# Designing a minibinder against a maltose/galactoside acetyltransferase domain-containing protein

The binder covers a largely helical surface near the target's N-terminus, where aromatic and aliphatic side chains lie among positively charged arginines. The target is a maltose/galactoside acetyltransferase domain-containing protein from the Terrabacteria group.

Target sequence: MQIYKTFDTLRRYWRQMRLITIRDGWKKMAFMKRHHYFASVGENCYYQSNLLPAEPFLVSFHDNVAVSAGVRIVTHSALNTVFNHAEGSDRYLCRYGRVEIGSNVYIGADAIINYGVTVGDNCIIAAGAVVTKDVPSGSVVGGVPARIIGTYEESRRKLLAFSEPYLEKGLREPCTVEEMVSCENEYPDNGIQSKENPY

The starting minibinder has 80 residues and four helices.

Starting sequence: DDELYDRFERYFQETFGPELRDASDGELRFLLDMFLAALDYVARNDIDDEEEVIAFLADEFRNRDGTDPERAIRALERLQ

A model of the two together, with the target as the first chain:
Amino acid sequence: MQIYKTFDTLRRYWRQMRLITIRDGWKKMAFMKRHHYFASVGENCYYQSNLLPAEPFLVSFHDNVAVSAGVRIVTHSALNTVFNHAEGSDRYLCRYGRVEIGSNVYIGADAIINYGVTVGDNCIIAAGAVVTKDVPSGSVVGGVPARIIGTYEESRRKLLAFSEPYLEKGLREPCTVEEMVSCENEYPDNGIQSKENPY
Amino acid sequence: DDELYDRFERYFQETFGPELRDASDGELRFLLDMFLAALDYVARNDIDDEEEVIAFLADEFRNRDGTDPERAIRALERLQ
């Protein structure tokens, strides 16, 4: 009987249950960092997702990483079980892969980061992206599978240009409800083109 | 609080239910109740040491329902 396998299973499930009791993504990451959930966590990181990787000790975050709600970080593949069962074999092994997230990275809501991926510095992962390959530093990636769709610097410049008029009016975070409603009336997205919001 | 319990139960089923397909409803309920007891233990005693919580959980597995330790271990092995 392998009592330490039991403790590892209890620890994994406890960590998942504990995670959902913390609503604030800054507090979530601070708690996980203090308890050494991940291989490493830099400064100014936040983790809003309620999904803990199966092997969080294979995941490293550098400085200033924002992990949005619903993000799934994958640390292994059990594809081997399919081949083993199909052949009556035990010769196909589970694959594990480290995930490394560089500095100044934003990971959009519901993105999936596959095992073995390295995300470079100054990257933006668009919401819903499925990242199956390394992301070069300075890239914006999106889609399924994710492809380069822009640059971090372009996104930075666009957000600054959007922000400047509001800063001149004195808008600062945290915003009131009225301020939030006011901002939504001005097409805050990619909003270069369309006047019509389908919603 | 019954509303809070229902929220955790739904979340537990949505999060672990697919992974625990072969577990009975009784086994899932037992696991949920144990983790809720551990959360209560942590809150009441201001516990920060994770190993203390894991020891509490292991002790609860051995002692609840007068359980055979091997039964509790078999239930945990299904979770893997």

All structures and binding effects described here are computed predictions rather than measurements. Each design makes substitutions in the working design, meaning the best binder so far. Residues belong to the binder unless marked as the target's.

## 1. F8D and E70S

F8D with E70S is predicted to be deleterious. F8, on helix 1, rests against target M17, I20 and T21, while E70, on helix 4, meets target M1. The variant cannot be placed confidently, possibly because aspartate brings a charge to a mostly nonpolar patch. The start remains the working design.

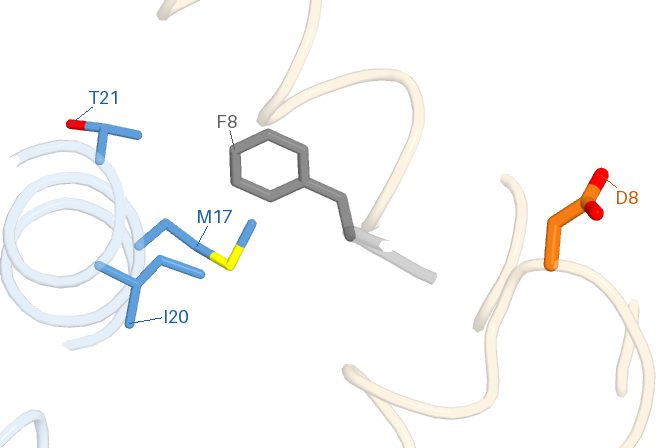
F8D overlaid on the earlier pose near target M17, I20 and T21, with the old side chain gray, the new one orange and target residues blue. Only one of the repeated predictions is pictured each time, with dashes for its possible hydrogen bonds; the text counts only contacts that most of the models share.

## 2. E19N and E50M

Predicted binding is greatly reduced by E19N and E50M. E19 on helix 1 forms a salt bridge with target R12, and E50 on helix 3 pairs with target R11 and R15. Neutral replacements cannot balance those arginines, which may explain why no reliable pose emerges. Neither is kept.

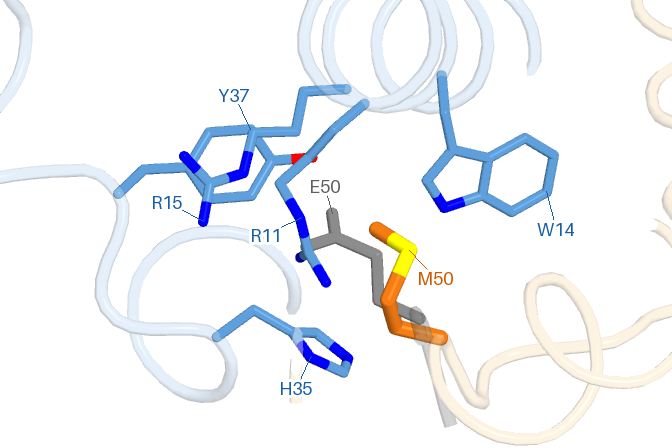
E50M beside target R11, W14, R15, H35 and Y37.

## 3. R7G, Q13N, I47V and Q80L

Together, R7G, Q13N, I47V and Q80L give a predicted gain. At the C-terminus, Q80 hydrogen-bonds to target T9, whereas L80 lies against target R12 and Y13 and makes a backbone hydrogen bond with that arginine. R7G removes a positive charge near target R23, and positions 13 and 47 have no stable target contact before or after.

Elsewhere, F35 extends to target R18 and T21 and L31 gains a backbone hydrogen bond with target Y13, while helix 1 loses some contacts. Leucine's nonpolar packing may contribute, but its effect is not isolated. All four substitutions enter the working design.

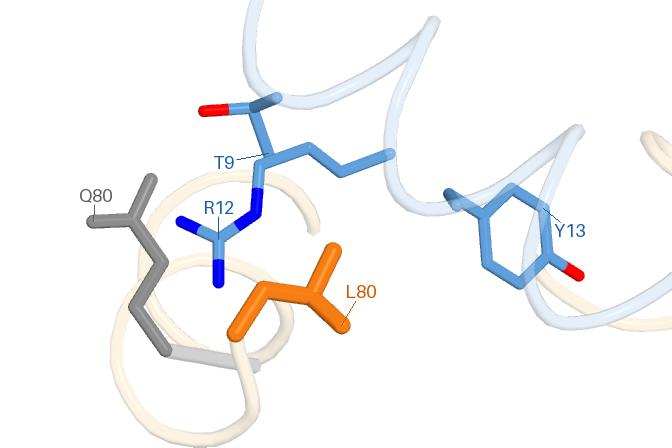
Q80L near target T9, R12 and Y13, with the old binder overlaid on the new pose.

## 4. F35M, L39D and E77W

F35M, L39D and E77W are predicted to be very harmful and are dropped. On helix 2, F35 spans target Y13, W14, M17, R18 and T21, and L39 meets target W14 and R18. E77 on helix 4 lies against target K5 and T9. The model finds no convincing complex, perhaps because the middle of the interface loses an aromatic ring and acquires a charge.

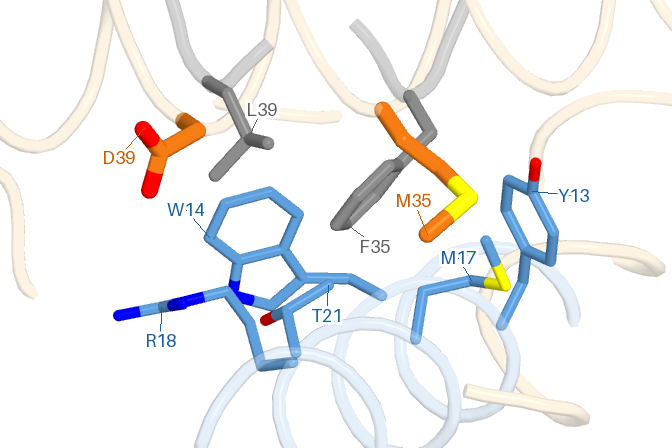
F35M and L39D overlaid on the earlier pose near target Y13, W14, M17, R18 and T21.

## 5. L32Q and A38G

With L32Q and A38G, the design is less likely to bind, by the model. Both sit on helix 2, where L32 grazes target Y13 and A38 rests on target W14. The new placement is uncertain, but glycine removes the contacting methyl group and may loosen the helix. The working design stands.

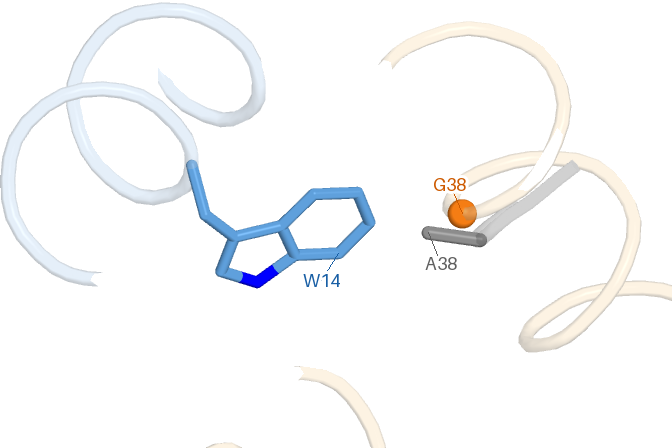
A38G beside target W14.

## 6. L31I, F35L and E70M

A large predicted loss follows L31I, F35L and E70M, so none is retained. In the working design, L31 makes its backbone hydrogen bond with target Y13, and E70 only brushes target M1. No dependable pose remains. Leucine may be too small to replace the broad F35 ring, and beta-branched isoleucine may suit helix 2 less well.

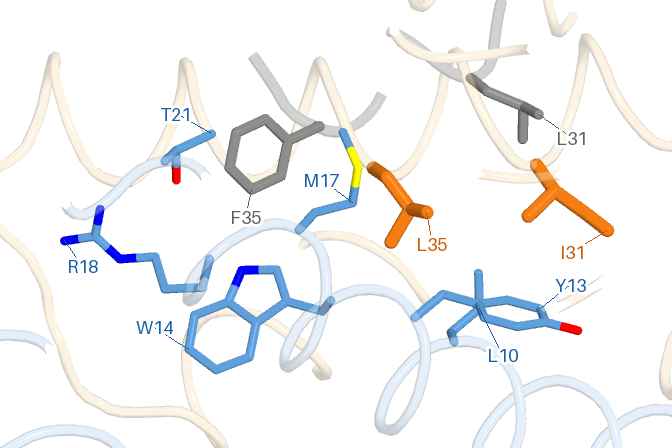
F35L and L31I among target L10, Y13, W14, M17, R18 and T21.

## 7. E50R, V53A and E77D

The combination of E50R, V53A and E77D is predicted to be strongly deleterious and is discarded. E50 pairs with target R15, hydrogen-bonds to target Y37 and touches target W14 and H35. Arginine here plausibly turns attraction into repulsion. V53A also shortens a side chain against target W14, as E77D does against target K5 and T9. The resulting contacts cannot be assigned with confidence.

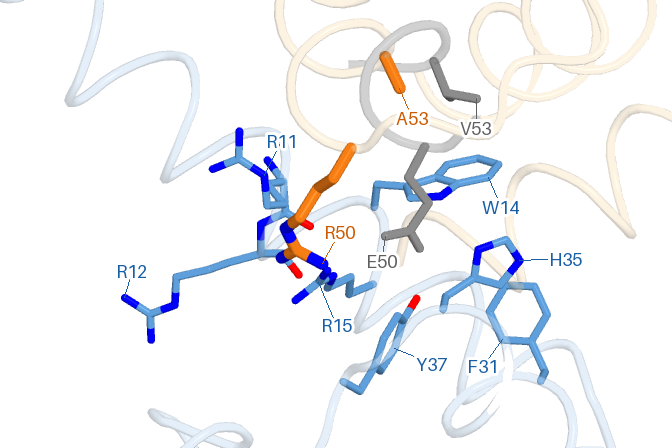
E50R and V53A overlaid on the earlier pose, with target residues including R11, W14, R15, H35 and Y37.

## 8. E70D and L80Q

Predicted binding is reduced by E70D and L80Q. D70 loses the faint contact with target M1. Q80 merely skims target R12, giving up leucine's backbone hydrogen bond and its packing against target Y13. This supports a preference for leucine, although E50 also loses contact with target H35 and Y37. The working design keeps E70 and L80.

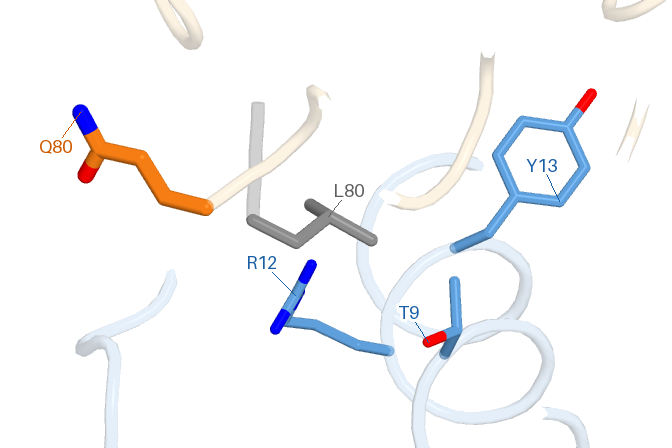
L80Q beside target T9, R12 and Y13.

## 9. F35Q and L39K

F35Q and L39K make the design far less likely to bind, by the model. Both replace nonpolar helix 2 side chains around target W14 and R18, and no trustworthy pose results. Glutamine probably covers this surface poorly, while lysine brings positive charge toward an arginine. Both are rejected.

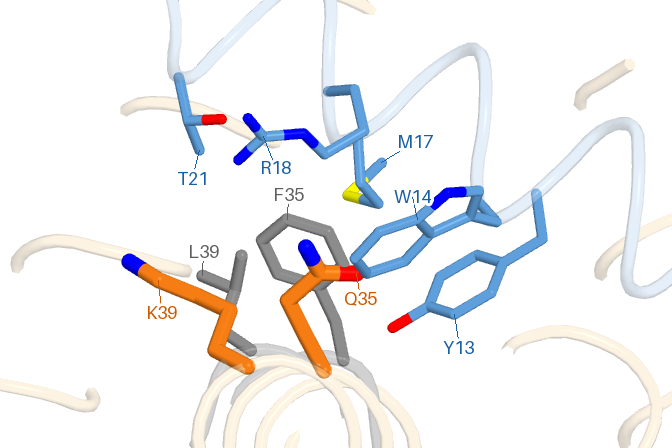
F35Q and L39K near target Y13, W14, M17, R18 and T21.

## 10. F16H, E51Q, E77Q and L80A

F16H, E51Q, E77Q and L80A bring a large predicted loss and are not carried forward. F16 on helix 1 contacts target Q16 and M17, E51 on helix 3 pairs with target R11, E77 meets target K5 and T9, and L80 covers target R12 and Y13. The variant's position is unresolved. Losing both nonpolar surface and negative charge may be responsible.

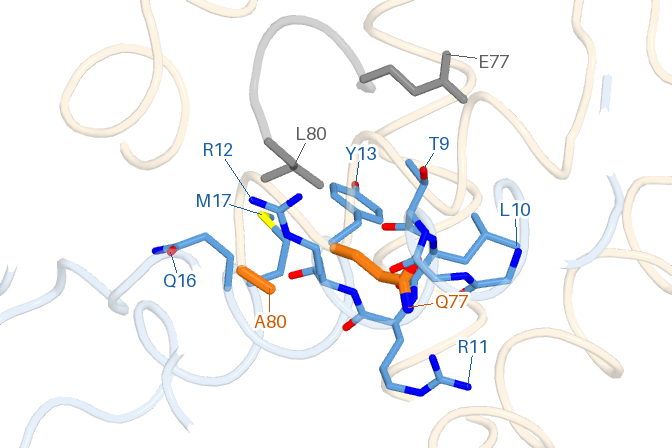
L80A and E77Q overlaid on the earlier pose, with target residues including T9, R12 and Y13.

## 11. Y11F, F35L and E51L

Predicted binding is sharply reduced with Y11F, F35L and E51L. Y11 on helix 1 touches target I20 and hydrogen-bonds to target N50. The substitutions remove its hydroxyl, the F35 ring and the charge that pairs E51 with target R11, leaving no credible pose. F35L again accompanies a large loss, though again in company. The working design is unchanged.

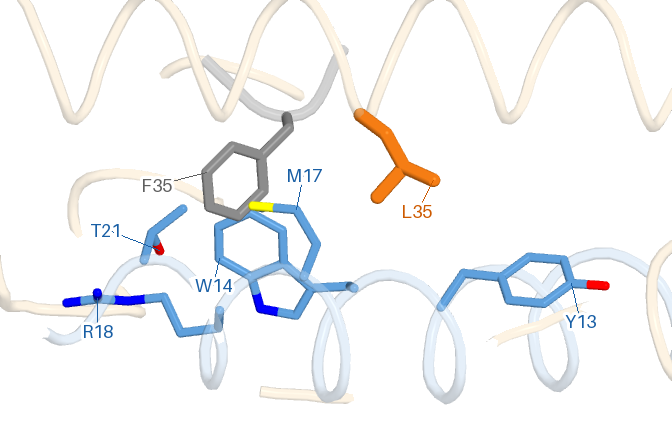
F35L beside target Y13, W14, M17, R18 and T21.

## 12. L32E, L39M, V42L and D48L

The set L32E, L39M, V42L and D48L is predicted to be very harmful and is set aside. Loop residue D48 forms a salt bridge with target R34, which leucine cannot make. L39 and V42 both touch target W14, where different shapes may fit poorly, and L32E puts a charge near target Y13. Without a reliable model of the complex, any of these could be responsible.

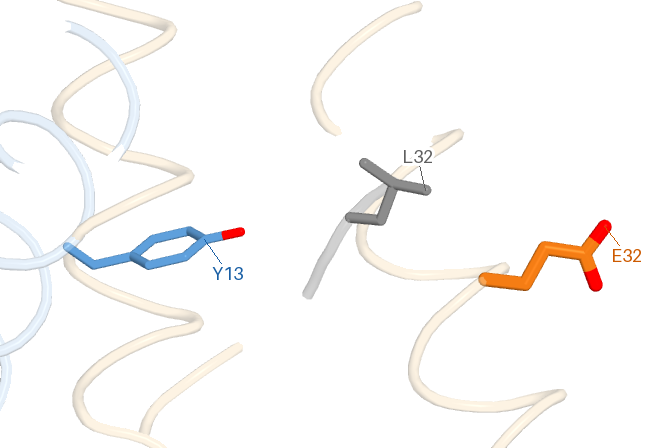
L32E overlaid on the earlier pose beside target Y13.

## 13. G7R, E19R and L79A

G7R, E19R and L79A are predicted to be beneficial and join the working design. None of these positions holds a steady target contact immediately before or after, so direct contacts do not explain the gain. Elsewhere, I73 gains packing against target T6, F8 trades target T21 for M17, and E50 trades packing against target H35 for R15. The return of R7 suggests that its removal was not essential to design 3.

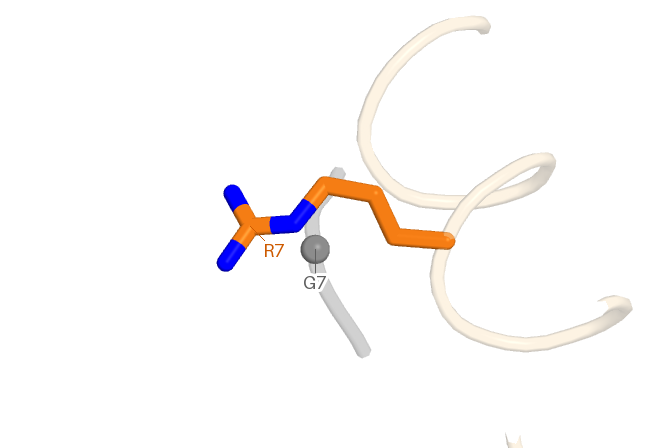
G7R with the old binder overlaid on the new pose and no target residue close enough to draw.

## 14. E51D and A72V

Predicted binding is improved by E51D and A72V, and both are kept. The shorter D51 preserves the salt bridge with target R11, while position 72 on helix 4 has no lasting target contact in either form. E50 now also pairs with target R11 and leaves target Y37. A better arrangement of acids around that arginine is a possible explanation, but valine could contribute indirectly.

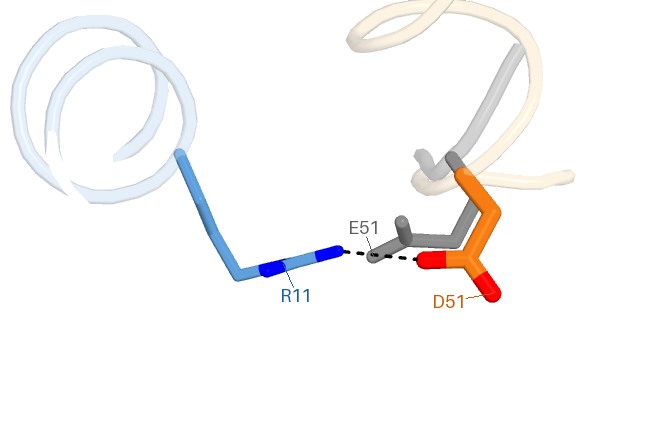
E51D beside target R11.

## 15. F16I, D51E and L76F

F16I, D51E and L76F produce a predicted loss. F16 only grazes target Q16, whereas I16 reaches target Y13 and M17. E51 still pairs with target R11, and F76 on helix 4 keeps leucine's contacts with target T9 and Y13. The binder shifts, however, and F12 and L31 lose hold of target Y13, which may outweigh the added packing. None of the three is adopted.

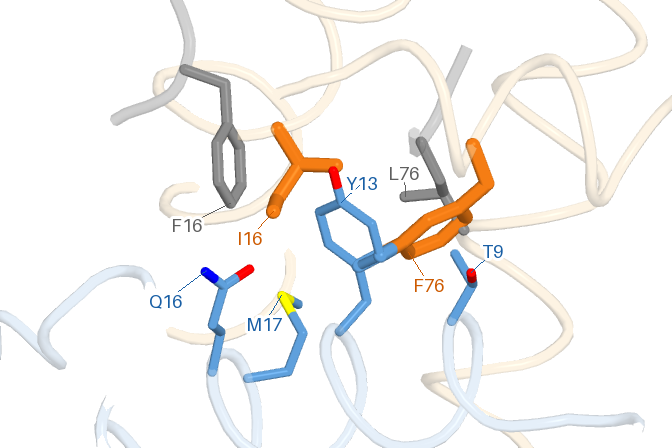
L76F and F16I near target T9, Y13, Q16 and M17.

## 16. F8M and R74E

F8M with R74E is predicted to be roughly neutral. F8 touches target M17, while the flexible M8 also reaches target I20 and T21. Position 74 on helix 4 makes no stable target contact either way. R7 and Y11 gain hydrogen bonds to the target backbone, but R7 also approaches the like-charged target R23. The added contacts bring no clear advantage, and the working design stays.

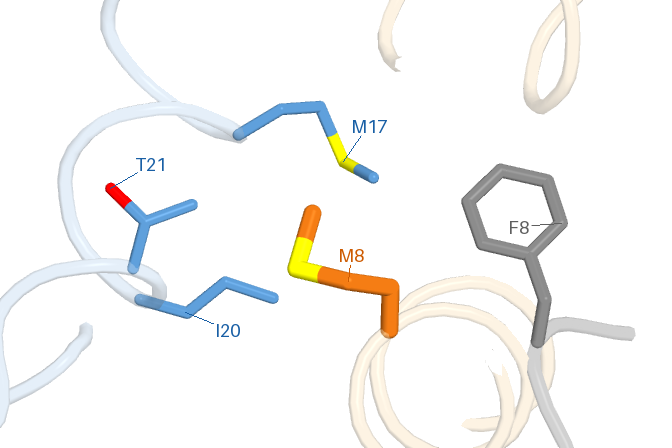
F8M near target M17, I20 and T21, with the old binder overlaid on the new pose.

## 17. F8M, R10A and G17A

With F8M, R10A and G17A, the design is more likely to bind, by the model, and becomes the working design. M8 again covers target M17, I20 and T21. L4 now meets target T21, and R7 hydrogen-bonds to the backbone of target I20 and T21. Positions 10 and 17 lack steady target contacts before and after, though replacing glycine with alanine may stabilize helix 1. Since F8M also appears in the neutral design 16, it cannot take the credit alone.

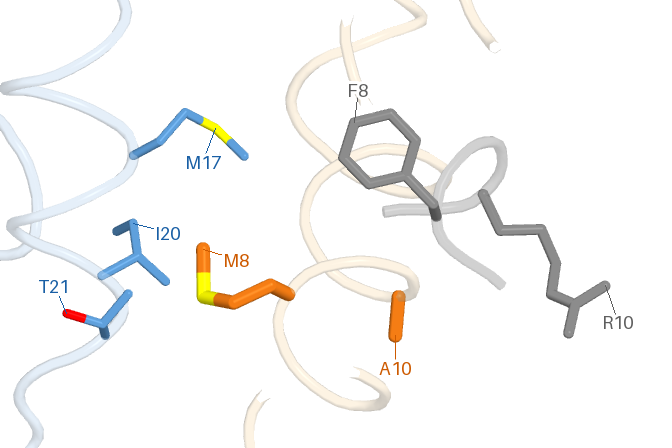
F8M and R10A with target M17, I20 and T21, the old binder overlaid on the new pose.

## The final design

Design 17 is the best overall, with a large predicted gain over the start. It carries F8M, R10A, Q13N, G17A, E19R, I47V, E51D, A72V, L79A and Q80L, and its interface is modelled with confidence.

Final sequence: DDELYDRMEAYFNETFAPRLRDASDGELRFLLDMFLAALDYVARNDVDDEDEVIAFLADEFRNRDGTDPERVIRALERAL

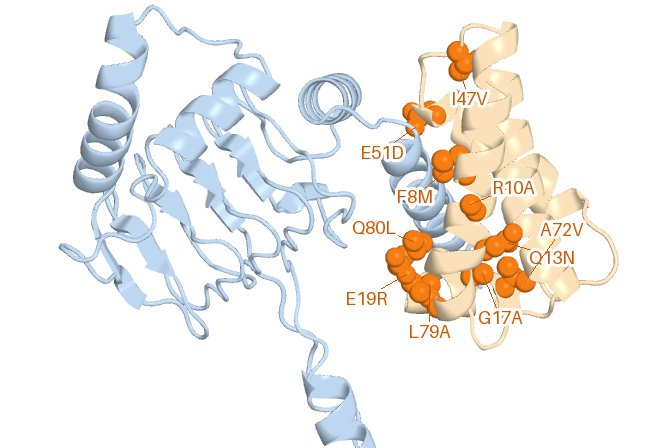
The whole final complex, with the target pale blue, the binder pale orange and side chains that differ from the start as orange spheres.

## What this target wants from a binder

The predictions favor a nonpolar center over target Y13, W14 and M17, with acidic residues at its edge. Because every design combines substitutions, preferences at single positions are inferences.

At the center, the favored arrangement is aromatic F35 with aliphatic L31, A38, L39, V42 and V53. I54 and I73, never varied, extend the packing to target L10. At the edge, D48 pairs with target R34, E50 with target R11 and R15, and an acid at position 51, preferably aspartate, with target R11. The model also favors leucine at position 80 against target R12 and Y13, and methionine or phenylalanine at position 8 against target M17.

The predictions argue against shrinking F35, putting charges at positions 8 or 39, placing glycine at 38, and neutralizing or reversing the acids at 48, 50 and 51. They favor keeping the existing packing around target Y13 and W14 over adding contacts that shift the binder.